Q: The target is an ECF-subfamily RNA polymerase sigma-70 factor from Streptacidiphilus jiangxiensis, and the binder an 88-residue minibinder.

Target: MNIPLPIAGAPRSPGAGAGRVSGRRARPGPAVERIADLLGRTAQGDAAAFAALYDVLVPDIWLAALAVCHDATTARKATEQVFVELWRAAPLLAAQPDCPVSRLLRLTHRVLRLHAEPPDSE

Starting design: SEIEEEREKNIKKIAEDIPKRMDGFLGDRDFYEKVVKRFKKFKDESDDFISLLAKEFGVPPSKLKKAYKAYKKIYKKVKKKVEKEEEE

Predicted starting complex, target first:
Amino acid sequence: MNIPLPIAGAPRSPGAGAGRVSGRRARPGPAVERIADLLGRTAQGDAAAFAALYDVLVPDIWLAALAVCHDATTARKATEQVFVELWRAAPLLAAQPDCPVSRLLRLTHRVLRLHAEPPDSE
Amino acid sequence: SEIEEEREKNIKKIAEDIPKRMDGFLGDRDFYEKVVKRFKKFKDESDDFISLLAKEFGVPPSKLKKAYKAYKKIYKKVKKKVEKEEEE
Repeated sequence: MNIPLPIAGAPRSPGAGAGRVSGRRARPGPAVERIADLLGRTAQGDAAAFAALYDVLVPDIWLAALAVCHDATTARKATEQVFVELWRAAPLLAAQPDCPVSRLLRLTHRVLRLHAEPPDSE
Repeated sequence: SEIEEEREKNIKKIAEDIPKRMDGFLGDRDFYEKVVKRFKKFKDESDDFISLLAKEFGVPPSKLKKAYKAYKKIYKKVKKKVEKEEEE
């Protein structure tokens, strides 16, 4: 599977516009719902919710960072920066009318890309 | 505002705390087992968060597998180093 799929797009889910995750899911799974809940509490300044969000996300974000960064040191820095930016941006992410998880995915992508190797020109 | 000032102070604390939380994580068995589980979910093509990340980034499965293997090497090396230091 070498073809990326955008997450944002036509609205078909209660998340207001970013609902085309693998197509046919009418509602988000329990993990997505928990992330959205923790993000909302983080947006209100709840540090315990942010710590829980970190624990849920860090293995996934670390693995993705390793996939796109040149080395482990860069991948660690990128992972750390995702969580700093997530804390800073949480009120804006939670205030959006579409699914906050889609916004989190885009934030994560933008931060990791700043640390990533340039894409292949092939 | 006073609310924004308090949040800005918390940003500095968060930026200092995150590196501390990640200290030692490369050799941590509990973290390693979580990463193994997340890679397994990706291979099963489930609609979990790691699968959503891979699709958002356009990362092919082979590249994620390469990253996972690199992490396993790092984990084993760091764990061996810690064990050697404990033996003195």

How does the binder sit?

A: Its first helix lies along target Trp87, Phe50, Glu80 and Tyr54. The second covers target Pro59 and Leu63, the third runs from target Asp60 to Leu105 and His109, and the fourth meets target Trp62 and Leu66. All structures and outcomes here come from prediction, not laboratory measurement.

Q: What happens to a binder carrying Arg7Ile, Arg21Phe, Phe25Leu and Lys34Met?

A: Predicted affinity falls sharply. The original side chains touch target Trp87, Tyr54, Trp62 and Pro59, respectively, but the mutant has no reliable pose, so no single mutation can be blamed.

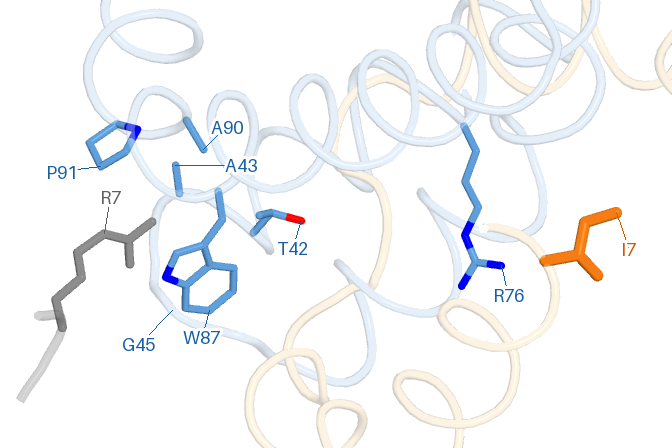
Arg7Ile overlaid on the earlier pose near target Trp87 and Pro91, with the old side chain gray, the new orange and target residues blue. The close-ups each come from a single predicted structure, whose polar contacts are dashed; only those that persist from model to model count as bonds in the text.

Q: And Asn10Asp?

A: It is inferior by the score. In the first helix, Asn10 rests against target Trp87, which aspartate only grazes. A negative charge probably suits that aromatic surface less than a neutral amide.

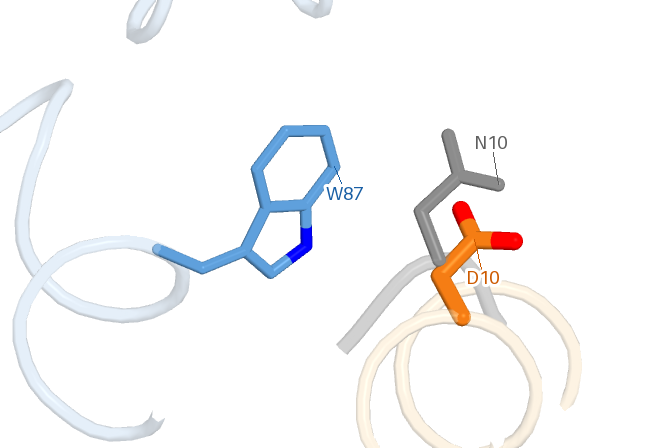
Asn10Asp beside target Trp87.

Q: What about Pro19Lys?

A: Predicted affinity rises, and this becomes the working design. Lysine keeps the backbone hydrogen bond to target Arg76 but loses proline's packing against target Glu80. Removing a proline may steady the first helix, and a positive charge may suit the nearby glutamate.

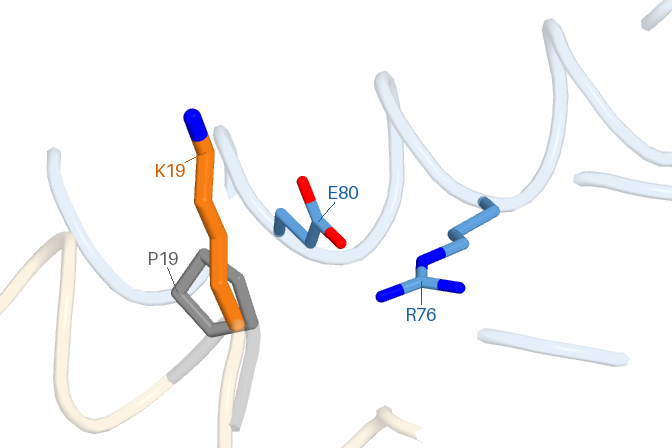
Pro19Lys with target Arg76 and Glu80.

Q: How does Glu8His fare on that background?

A: Predicted affinity falls. In the working design, Glu8 forms a salt bridge with target Arg88. Histidine lacks the negative charge and makes no lasting contact, which likely explains the decline.

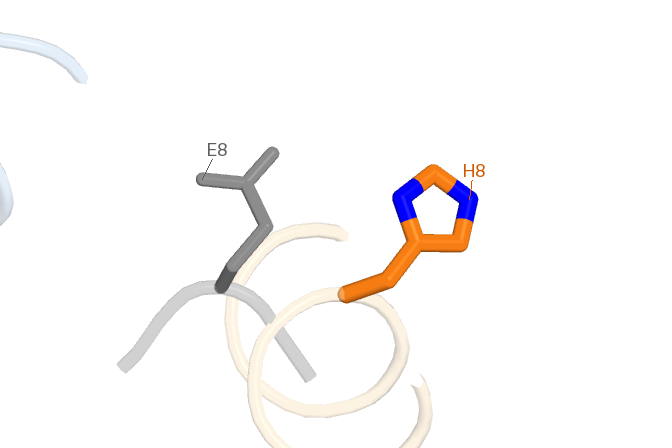
Glu8His, with the old binder overlaid on the new pose and no target residue close enough to draw.

Q: Suppose Arg7Met, Arg21Glu, Val35Thr and Phe49Tyr come together?

A: The mutant is far inferior by the score and cannot be placed with confidence. Glutamate reverses the charge that pairs Arg21 with target Asp55, while threonine and tyrosine bring hydroxyls to largely hydrophobic contacts. Any of these could contribute.

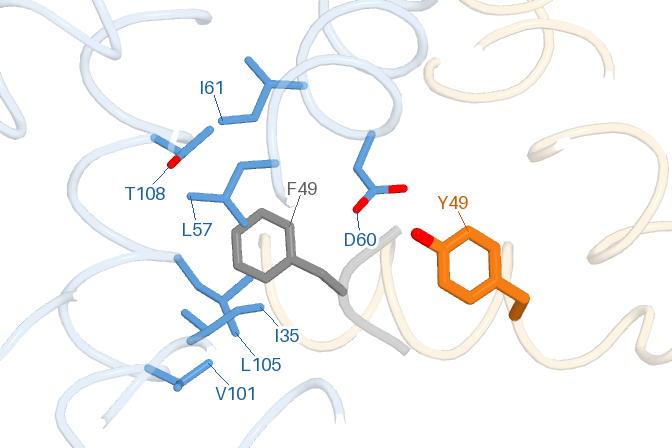
Phe49Tyr overlaid on the earlier pose, near target Ile35, Leu57 and Leu105.

Q: What does Met22Tyr do?

A: It brings a large fall in predicted affinity. Methionine lies against target Arg76, Thr79 and Glu80, and tyrosine trades Glu80 for Trp62. Binder Phe25 loses target Trp62 and Arg76, and Lys19 loses its hydrogen bond. Tyrosine's hydroxyl may be hard to accommodate here.

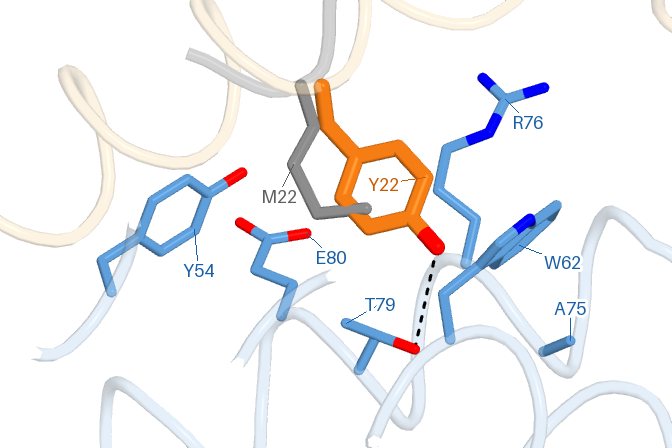
Met22Tyr among target Trp62, Arg76, Thr79 and Glu80.

Q: And Met22Phe with Arg38Ser, Phe49Leu and Phe57Val?

A: This mutant is superior by the score and becomes the working design. Phe22 nestles among target Val58, Trp62, Arg76 and Thr79, and its backbone hydrogen-bonds to target Tyr54. Ser38 replaces a salt bridge to target Asp60 with a hydrogen bond, while Leu49 and Val57 cover less surface than the rings they replace.

Binder Phe25 and Lys19 lose the same contacts as with tyrosine, though here they find others. That points to tyrosine's hydroxyl as the earlier problem, but none of these mutations can be credited individually.

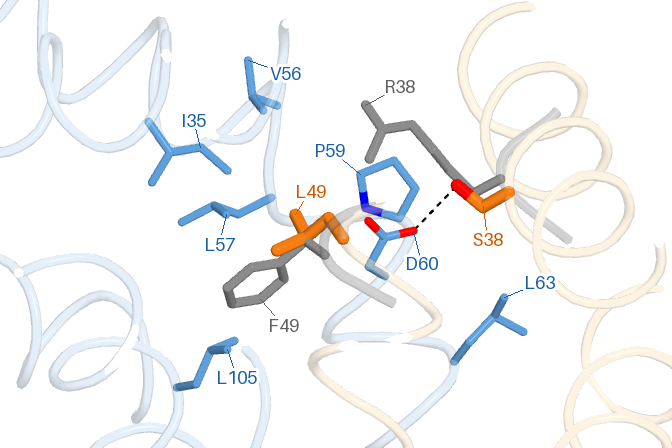
Phe49Leu and Arg38Ser near target Ile35, Pro59 and Asp60.

Q: What comes of Ile18Leu, Arg21Leu, Leu49Phe and Tyr71Leu?

A: Predicted affinity falls steeply, and no dependable pose emerges. The mutations reshape Ile18, which sits against target Phe50 and Phe83, remove the charge facing target Asp55, restore the ring at 49 and remove the one against target Trp62. Their effects cannot be separated.

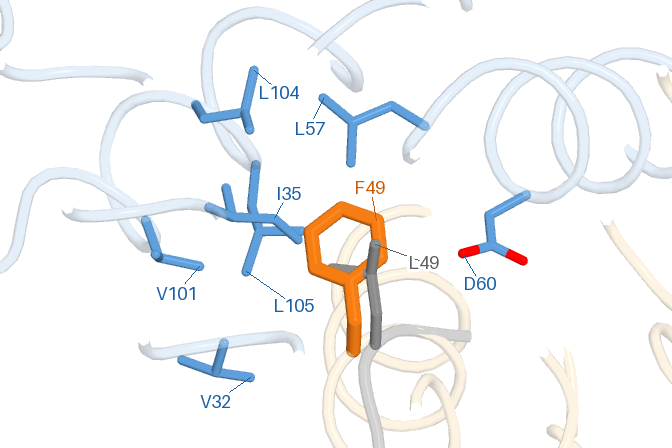
Leu49Phe near target Ile35, Leu57 and Leu105.

Q: How about Phe25Tyr, Phe31Met, Leu53Ala and Glu56Leu?

A: By the score, it is greatly inferior. Tyr25 gains a hydrogen bond to target Asp55, but Met31 loses target Trp62. In the third helix, Ala53 gives up leucine's packing against target Ile61, Ala64, Leu105 and Thr108, and Leu56 loses glutamate's hydrogen bonding to target His109. A loosened third helix is a plausible cause.

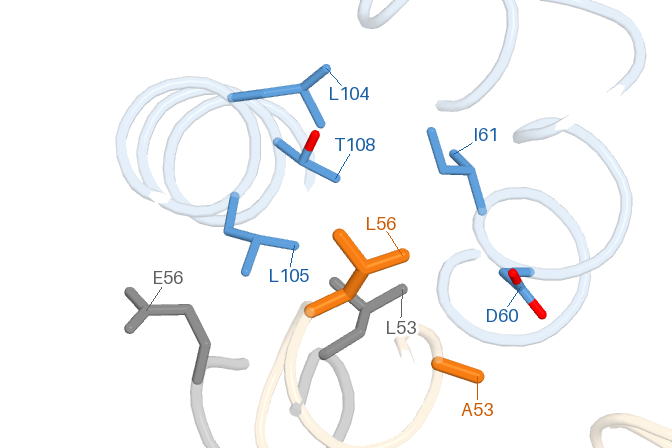
Glu56Leu and Leu53Ala near target Ile61, Leu105 and Thr108, with the old binder overlaid on the new pose.

Q: And Arg21Glu, Asp23Asn, Asp47Asn and Tyr71Trp?

A: Predicted affinity falls a long way, leaving the pose uncertain. The mutations remove the charges that pair Arg21 with target Asp55 and Asp23 with target Arg76, and enlarge the ring beside target Trp62. Loop residue Asp47 has no stable contact to lose. The lost salt bridges are suspects, though neither is isolated.

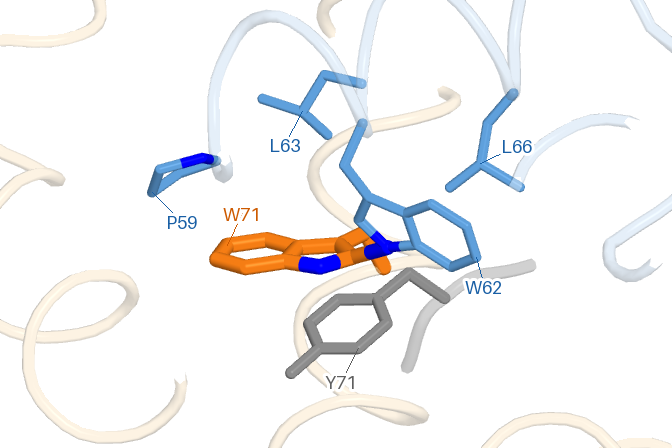
Tyr71Trp near target Trp62, Leu63 and Leu66.

Q: What is the effect of Ile3Leu?

A: Predicted affinity is essentially unchanged, so the working design stays. Neither side chain, at the start of the first helix, holds on to the target.

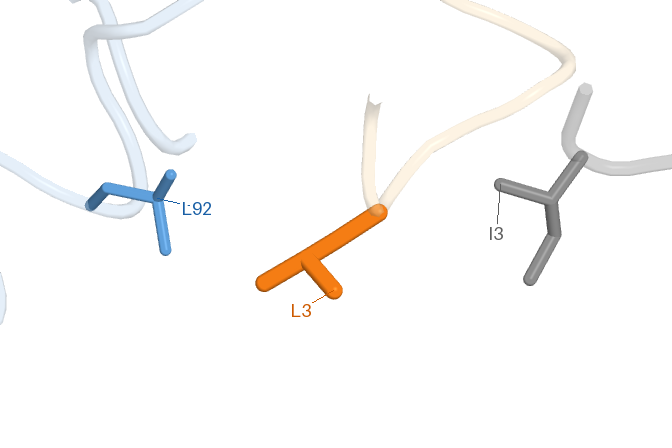
Ile3Leu near target Leu92, with the old binder overlaid on the new pose.

Q: What about Lys19Ala, Lys34Arg, Val57Leu and Lys81Glu?

A: The mutant is about level by the score and is not kept. Ala19 only brushes target Glu80, while Arg34 adds a hydrogen bond to the backbone of target Asp55. Leu57 meets target His109 and Leu112 as valine does, and position 81 stays unengaged. Gains and losses may cancel, or lysine's earlier benefit may come mainly from removing proline.

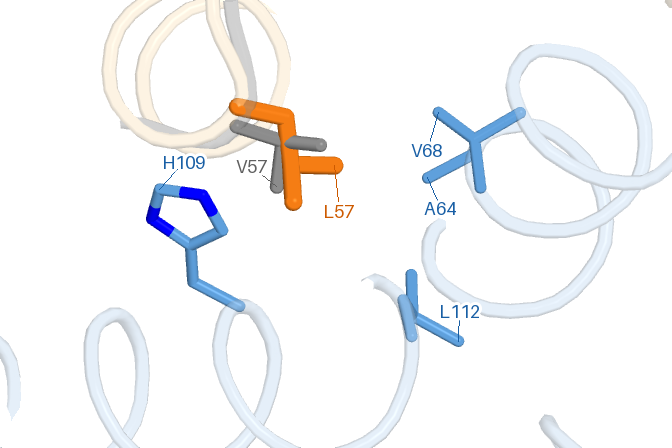
Val57Leu with target His109 and Leu112.

Q: And Glu6Leu?

A: Predicted affinity holds steady, and the mutation is dropped. Neither glutamate nor leucine engages the target from this first-helix position, so the added hydrophobicity apparently has nothing to cover.

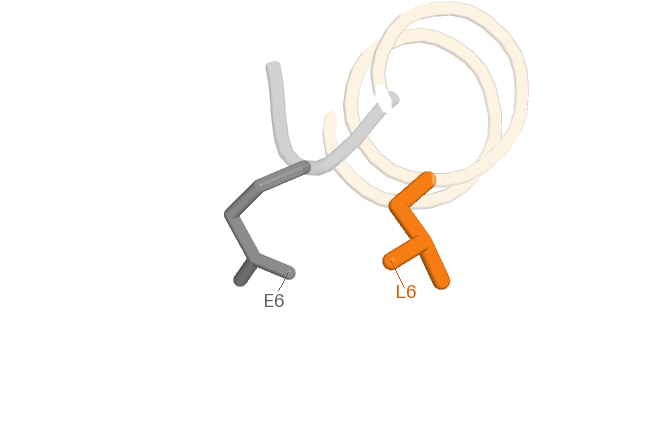
Glu6Leu, with the old binder overlaid on the new pose and no target residue within drawing range.

Q: How does Glu4Lys compare?

A: It roughly ties by the score and is not carried forward. Position 4 has no persistent target contact with either charge, which probably explains the indifference.

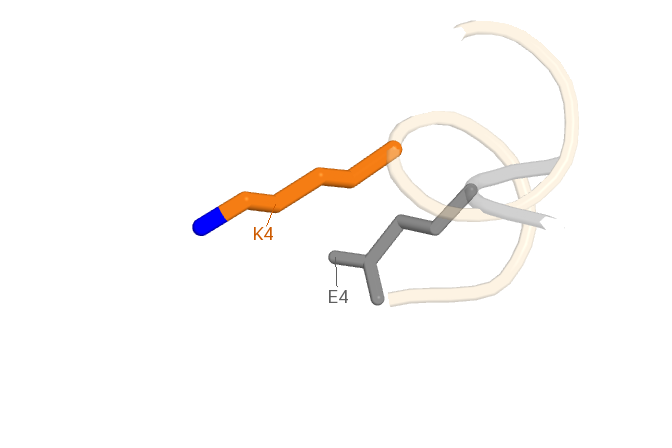
Glu4Lys, with the old binder overlaid on the new pose and no target residue near enough to show.

Q: What about Tyr71Leu alone?

A: Predicted affinity falls sharply. Tyrosine reaches from the fourth helix to target Trp62, which leucine hardly meets, and binder Glu56 also loses a hydrogen bond to target His109. The aromatic contact seems important, and this mutation could account for the decline of the earlier mutant containing it.

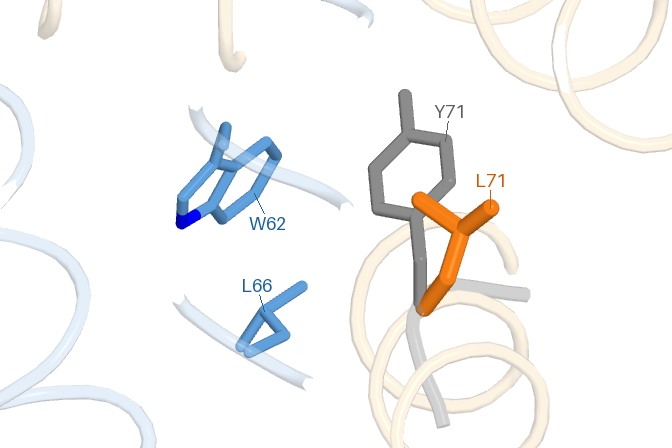
Tyr71Leu beside target Trp62 and Leu66.

Q: And Arg7Tyr, Leu53Ala, Glu56His and Val57Leu?

A: The combination is far inferior by the score, with no trustworthy pose. Arg7 only skims the target in the working design, and Leu57 was tolerated earlier. Suspicion therefore falls on losing Leu53's packing and Glu56's hydrogen bonding, as in the other mutant that changes both.

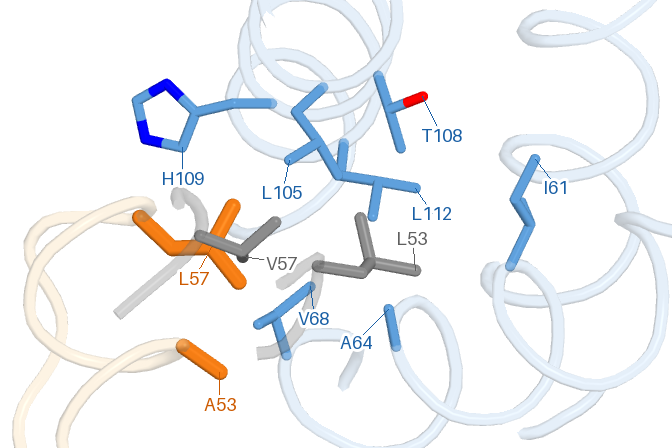
Val57Leu and Leu53Ala near target Ile61, Thr108, His109 and Leu112.

Q: What does Phe31Met do by itself?

A: Predicted affinity stays about the same, and phenylalanine is retained. In the second helix, methionine keeps target Val58 and Trp62 but loses Pro59, while binder Phe25 shifts from target Tyr54 to Trp62. A flexible hydrophobic side chain seems sufficient, so this mutation alone is unlikely to explain the earlier decline alongside Leu53Ala.

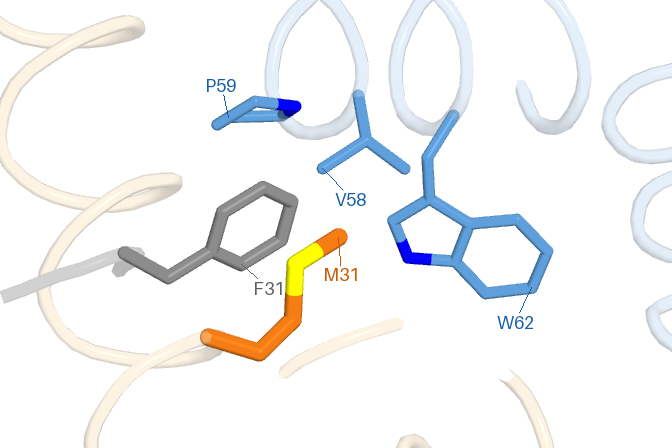
Phe31Met with target Val58, Pro59 and Trp62.

Q: Which design is best overall?

A: The one carrying Pro19Lys, Met22Phe, Arg38Ser, Phe49Leu and Phe57Val. It is far superior to the start by the score, and its interface is predicted with confidence.

Final design: SEIEEEREKNIKKIAEDIKKRFDGFLGDRDFYEKVVKSFKKFKDESDDLISLLAKEVGVPPSKLKKAYKAYKKIYKKVKKKVEKEEEE

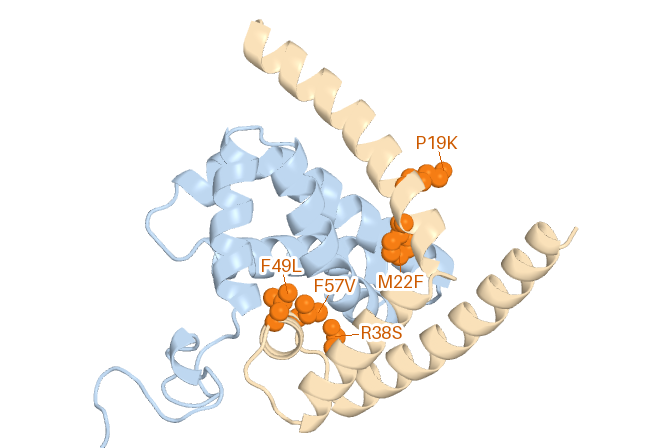
The final complex, with the target pale blue, the binder pale orange and side chains that differ from the start as orange spheres.

Q: What does this target want from a binder?

A: The predictions favor hydrophobic cover around target Trp62, supplied by binder Phe22, Leu26, phenylalanine or methionine at 31, and Tyr71. Binder Ile14 and Ile18 cover target Phe50 and its neighbors, while Leu53 fits against target Ile61 and Leu105.

The favored polar partners are binder Arg21 for target Asp55, Asp23 for target Arg76, Ser38 for target Asp60 and Glu56 for target His109. The evidence for these, and for Ile18 and Leu53, comes only from combined mutations. Binder positions 3, 4 and 6 tolerate the changes tried.

On the binder, the predictions argue against histidine at 8, aspartate at 10, proline at 19, tyrosine at 22, leucine at 71, and giving up Leu53 and Glu56 together.